# Substitutions in a minibinder against FliW

Target, the bacterial flagellar assembly factor FliW: MLVKTKRFGMLEIQEDQILTFPEGLPGFPEQRRFVLLDLQQGSPLKFLQSVDDPDLSFLVAEPLTFFPEYRVLVRPEDLAPIALDAPERGIVVAIVSVPSDFKEATVNLKAPVVINPERSLARQVILEGDYGIRTPLFAAS

Starting design, a 64-residue minibinder: QSDFADLSDDERRRMQRMTRRIMRRNGIPPGIVTTIIVIRDDDGRIYEAESTRDSDMISIQVNQ

The site stretched across several parts of FliW. The binder's helix lay against target Phe66, Phe102 and Phe138, its first strand paired with the backbone of target Val72 and Val74, and its C-terminal tail ran along target Leu36 to Asp38. All structures and binding effects described here came from computation, not experiment.

## 1. Ile32Thr and Ile39Val

With Ile32Thr and Ile39Val, expected binding was about the same, and the starting design was kept. Both substitutions lay in the first strand. Position 32 only grazed target Glu62 before and after, while the shorter Val39 still rested on target Pro76 and Pro87, which suggested that either branched hydrocarbon could serve there.

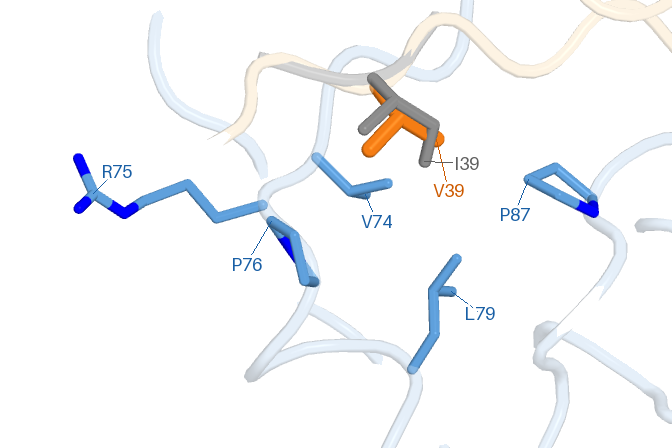
Ile39Val near target Pro76 and Pro87, with the old side chain gray, the new one orange and target residues blue. Only one of the repeated predictions is pictured each time, with dashes for its possible hydrogen bonds; a bond that most other predictions lack is treated as absent in the text.

## 2. Pro30Tyr and Gly31Gln

Pro30Tyr and Gly31Gln gave what was expected to be a weaker binder, so neither was retained. In the loop after the helix, Pro30 had leaned on target Gly42, whereas tyrosine hardly reached target Gln41. Gln31 contacted both target residues but lacked glycine's backbone hydrogen bond to Gly42. The loop may have relied on the distinctive backbone geometry of proline and glycine.

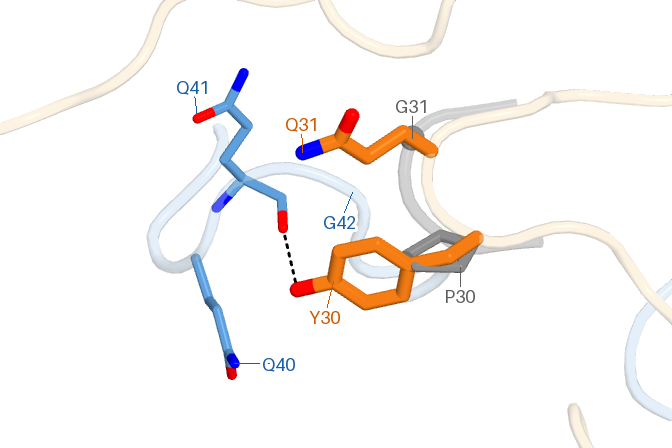
Pro30Tyr and Gly31Gln beside target Gln40, Gln41 and Gly42.

## 3. Thr34Phe and Glu48Leu

The design carrying Thr34Phe and Glu48Leu was expected to be a much weaker binder and was dropped. It could not be placed reliably on FliW. Thr34, in the first strand, had touched target Leu64, and Glu48, in the second, had formed a salt bridge with target Arg71. Crowding by the ring or loss of the charge pair could have been responsible.

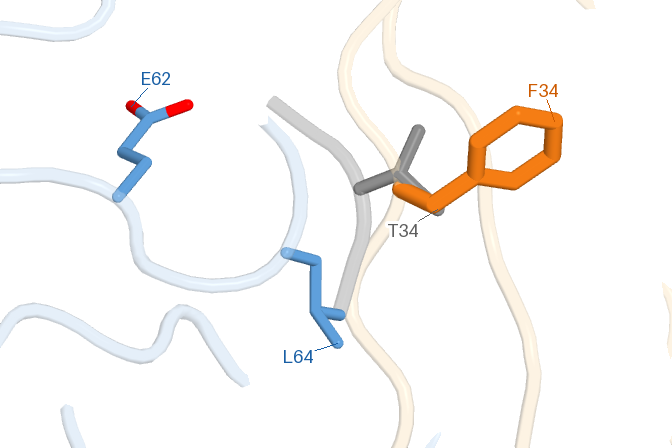
Thr34Phe with target Glu62 and Leu64.

## 4. Phe4Thr and Gln16Asp

Phe4Thr and Gln16Asp produced an expected stronger binder, which became the best design so far. Near the N-terminus, Phe4 had packed against target Leu39 and Phe47, while threonine only brushed target Ser57 to Leu59. Helix position 16 stayed against target Gln40. Binder Arg12 now reached target Leu39, and binder Leu7 and Arg20 gained hydrogen bonds, so the benefit may have come from resettling of this whole end.

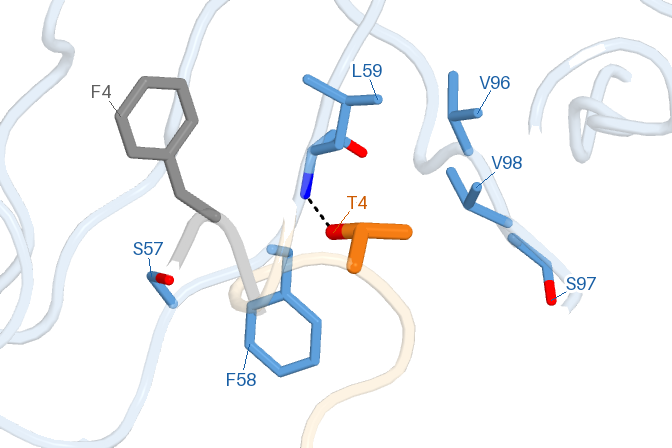
Phe4Thr near target Ser57, Phe58 and Leu59, with the old binder laid onto the new pose.

## 5. Arg40Lys, Arg53Gly and Val62Leu

A far weaker binder was expected from Arg40Lys, Arg53Gly and Val62Leu, and all were discarded. Lys40 preserved strand pairing with target Val74, and Leu62 in the tail added contacts with target Asp38 and Leu39. Glycine at second-strand position 53, however, gave up packing on target Ile91, a hydrogen bond to target Arg89 and a salt bridge with target Glu118. That was a plausible cause, though it was not isolated.

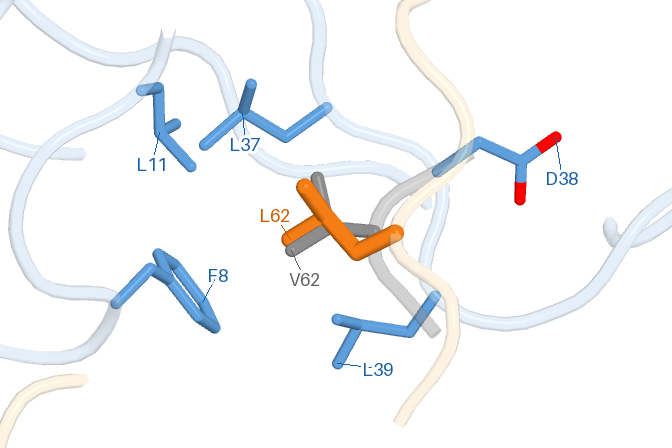
Val62Leu among target Phe8, Leu11, Leu37 and Leu39.

## 6. Ile22Gly, Gly31Leu and Val38Thr

Combining Ile22Gly, Gly31Leu and Val38Thr made for a much weaker expected binder, which was set aside. No dependable pose emerged. The substitutions removed the helix side chain that had met target Phe66 and Phe138, enlarged the loop glycine beside target Gly42, and put a hydroxyl where the strand had packed on target Arg71 and Leu73. Any of these could have hurt.

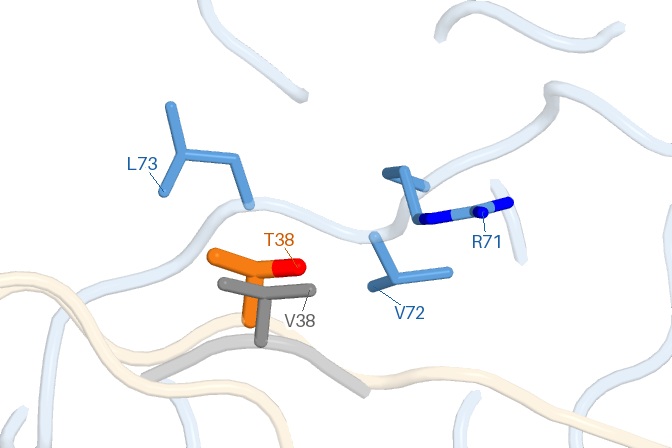
Val38Thr alongside target Arg71, Val72 and Leu73.

## 7. Leu7Phe, Arg12Glu and Ile22Leu

After Leu7Phe, Arg12Glu and Ile22Leu, the design was expected to be a weaker binder and was not pursued. Phe7, just before the helix, gained packing on target Leu39, Phe47 and Leu59, and Glu12 replaced a like-charge approach to target Arg7 with a salt bridge. But position 12 lost target Phe47 and its hydrogen bond to Leu39, and Leu22 lost target Phe138. These losses perhaps outweighed the gains.

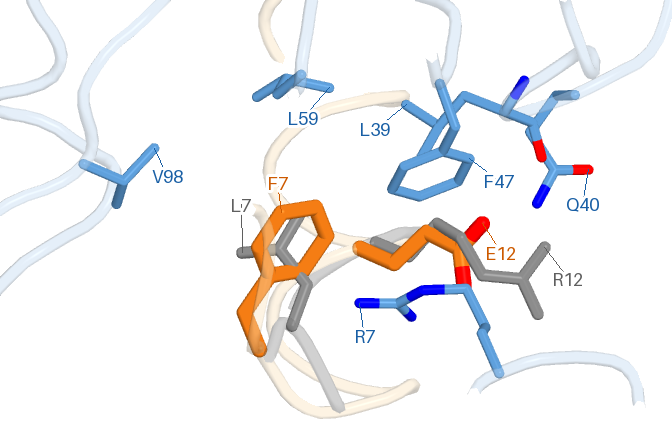
Leu7Phe and Arg12Glu near target Arg7, Leu39, Phe47 and Leu59.

## 8. Asp3Pro, Glu50Lys and Ser51Pro

Asp3Pro, Glu50Lys and Ser51Pro also yielded an expected weaker binder and went no further. Pro3 found new packing on target Phe28, Leu56 and Phe58, and position 50 remained peripheral. Ser51 had hydrogen-bonded to the backbone of target Glu88 and Gly90. Proline, which has no donor and suits strands poorly, lost those bonds and was the likeliest liability.

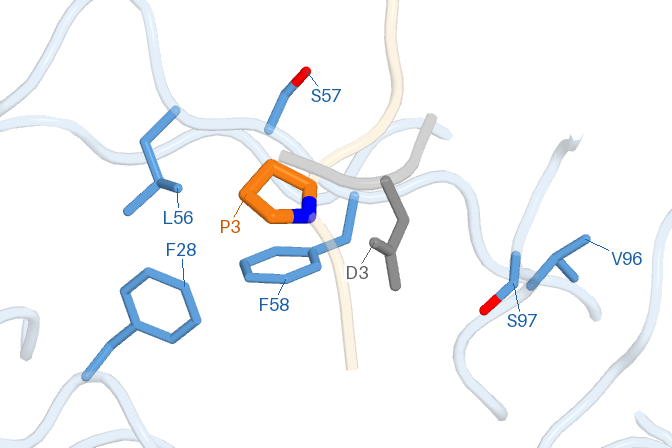
Asp3Pro beside target Phe28, Leu56 and Phe58.

## 9. Ile28Phe and Ile39His

With Ile28Phe and Ile39His, a far weaker binder was expected, and the pair was abandoned. The model settled on no trustworthy arrangement. Loop residue Ile28 had rested on target Thr65, and Ile39 on target Pro76 and Pro87. Since valine had been tolerated at 39, histidine's polar ring may have suited that spot badly, although Phe28 could equally have interfered.

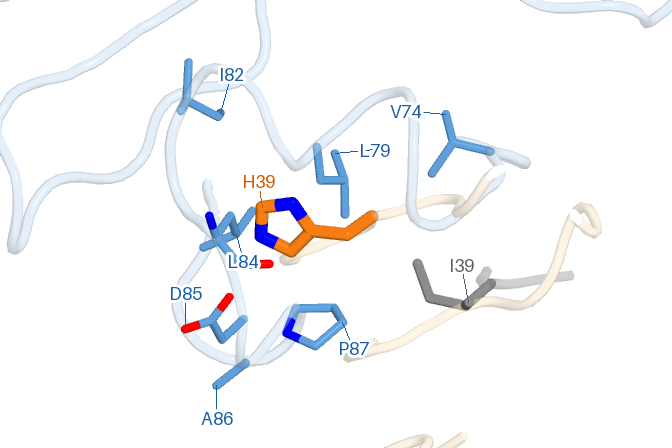
Ile39His near target Val74, Leu79 and Pro87, with the variant laid onto the earlier design's pose.

## 10. Glu11Leu, Ser59Lys and Val62Tyr

The Glu11Leu, Ser59Lys and Val62Tyr design was expected to be a much weaker binder and was rejected. Its position on FliW was uncertain. Glu11 in the helix had contacted target Phe102. In the tail, Ser59 had hydrogen-bonded to target Asp38 and Lys46, so lysine risked repelling the latter. Tyrosine may also have overfilled Val62's place among target Phe8, Leu11 and Leu37.

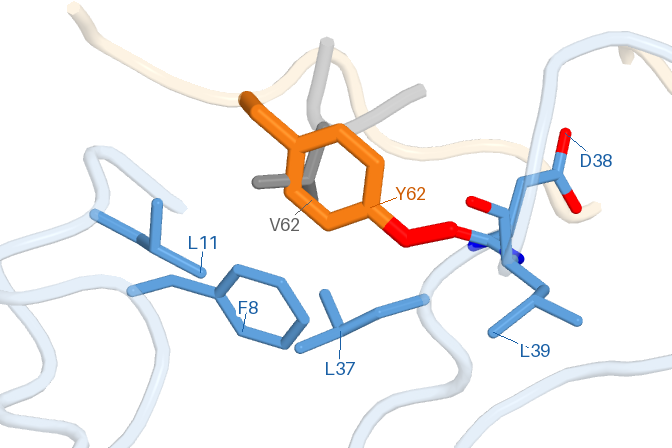
Val62Tyr with target Phe8, Leu11 and Leu37.

## 11. Ile22Val and Met23Asn

Ile22Val and Met23Asn left a far weaker expected binder, so neither was adopted. Val22 kept target Phe66 but, like leucine earlier, missed target Phe138. The shorter, polar Asn23 largely withdrew from target Pro44, where methionine had packed. Thinner hydrophobic contact at this end of the helix probably explained the decline.

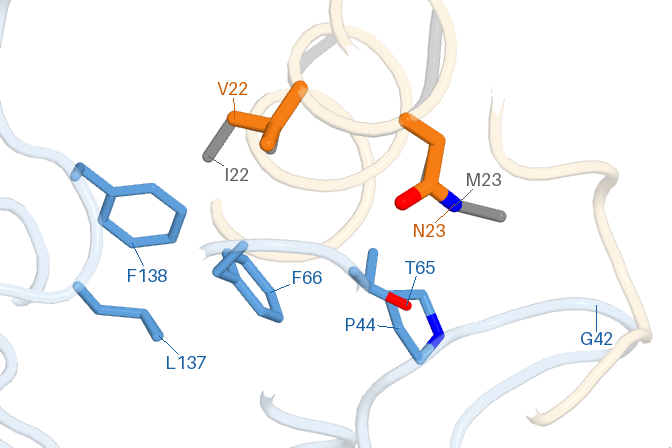
Ile22Val and Met23Asn facing target Pro44, Phe66 and Phe138.

## 12. Thr35Ser and Arg53Met

Thr35Ser with Arg53Met was expected to be a stronger binder and took over as the best design so far. Ser35 kept threonine's packing on target Ile91 and Val92 and its hydrogen bond to the Val92 backbone. Met53 shed arginine's polar contacts but packed on target Ile91 and Pro117. Set beside the glycine design, this suggested that a long nonpolar surface mattered more here than the salt bridge.

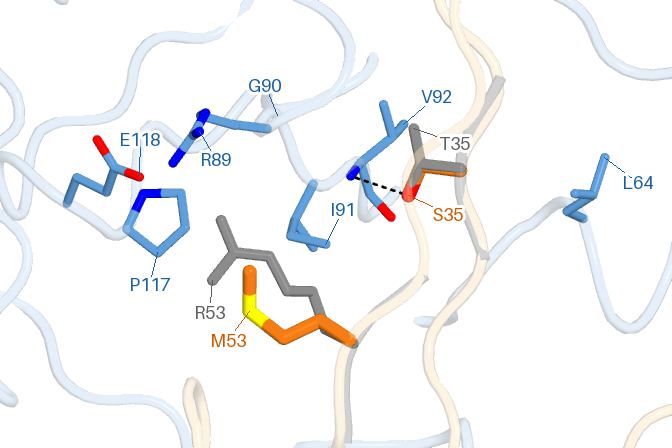
Thr35Ser and Arg53Met around target Ile91, Val92, Pro117 and Glu118.

## 13. Thr4Phe and Arg12Leu

Thr4Phe and Arg12Leu made no real difference to expected binding, and design 12 stayed in place. The restored Phe4 packed on target Phe47 and Ser57 to Leu59, where threonine had contacted target Ser97. Leu12 removed the like charge near target Arg7 and added Phe47 to its Leu39 contact. The contacts did not explain why these apparent gains brought nothing.

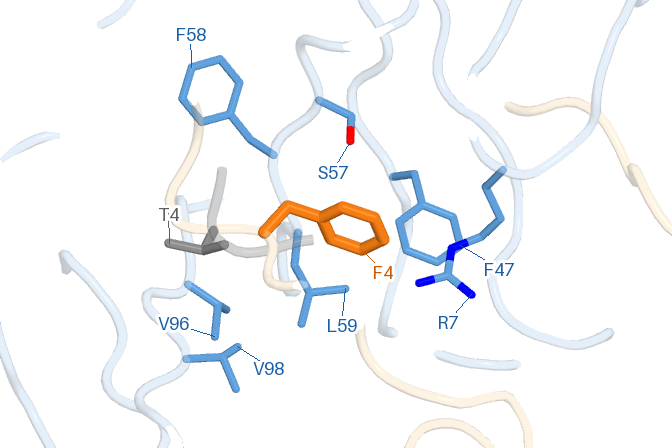
Thr4Phe next to target Phe47, Ser57, Phe58 and Leu59.

## 14. Glu11Lys, Arg12Leu and Thr19Gly

A stronger binder was expected from Glu11Lys, Arg12Leu and Thr19Gly, and this became the best design so far. Lys11 stayed on target Phe102 and added a hydrogen bond to the backbone of target Ser100. Leu12 again covered target Leu39 and Phe47 without a charge facing Arg7. Gly19 gave up most packing on target Pro44 and Phe66, possibly letting the helix settle differently. No single substitution could be credited.

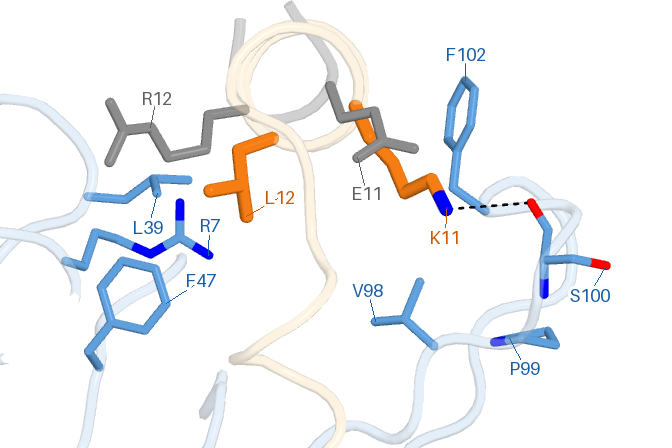
Glu11Lys and Arg12Leu near target Arg7, Leu39, Phe47, Ser100 and Phe102.

## 15. Ser2Asp and Ile58Leu

Expected binding was essentially unchanged by Ser2Asp and Ile58Leu, so design 14 was kept. Position 2 swapped a hydrogen bond to target Ser57 for one to target Ser97. In the tail, Leu58 held target Ile91 while trading Pro117 for Leu36 and Ile115. Both looked like even exchanges.

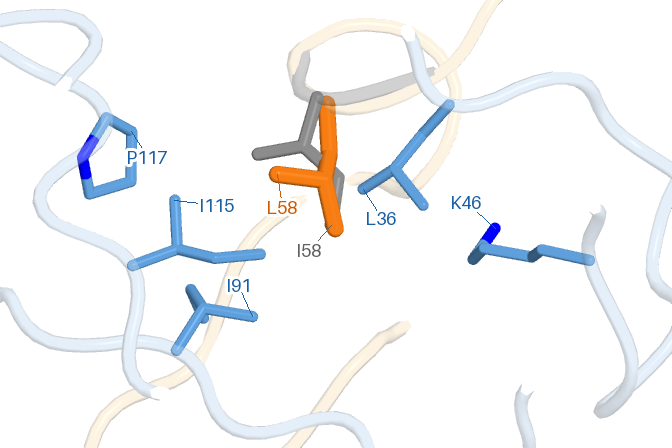
Ile58Leu among target Leu36, Ile91, Ile115 and Pro117.

## 16. Gln1Met and Ile60Thr

Gln1Met and Ile60Thr gave a binder of similar expected strength and were not carried forward. The terminal methionine picked up target Phe28, where glutamine had only skimmed target Leu56. Thr60 lost packing on target Leu37 but hydrogen-bonded to target Gln17 and kept backbone pairing with target Leu36 and Asp38, which may have cushioned the change.

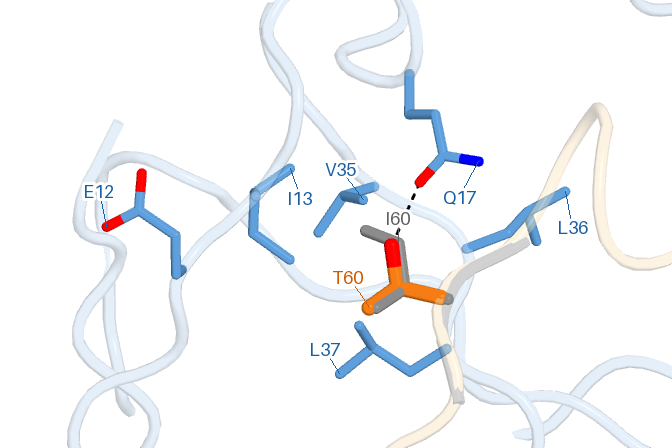
Ile60Thr beside target Ile13, Gln17, Leu36 and Leu37.

## The best design and what FliW favored

Design 14 was the best overall and was expected to be a far stronger binder than the start. It carried Phe4Thr, Glu11Lys, Arg12Leu, Gln16Asp, Thr19Gly, Thr35Ser and Arg53Met.

Final sequence: QSDTADLSDDKLRRMDRMGRRIMRRNGIPPGIVTSIIVIRDDDGRIYEAESTMDSDMISIQVNQ

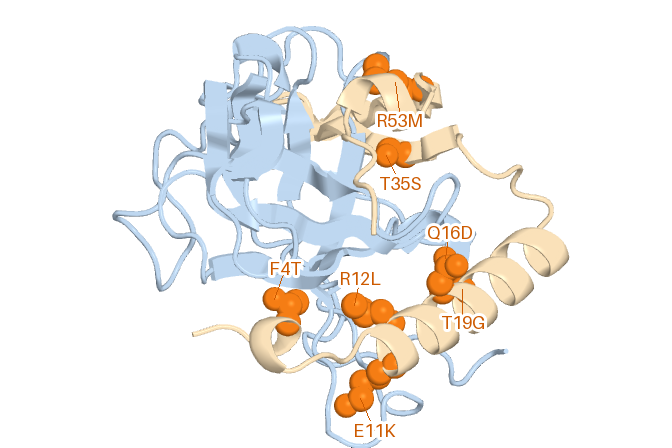
The final complex, with FliW pale blue, the binder pale orange and side chains differing from the start as orange spheres.

The predictions favored a hydrophobic helix face, with binder Met15, Met18, Ile22 and Met23 over target Phe102, Phe138, Phe66 and Pro44, alongside Lys11, Leu12 and a small residue at 19. Backbone pairing anchored binder positions 36, 38 and 40 to target Val72 and Val74, and position 60 to target Leu36 and Asp38. Binder position 39 suited isoleucine or valine, 53 a long nonpolar side chain, and 62 valine. The best design also kept Glu48 opposite target Arg71, and hydrogen-bonding serines at 35, 51 and 59.

Because substitutions always came in groups, the warnings were tentative. The predictions disfavored replacing binder Ile22, enlarging Gly31 or Val62, and placing rings at 28, 34 or 39, proline at 51, glycine at 53 or lysine at 59.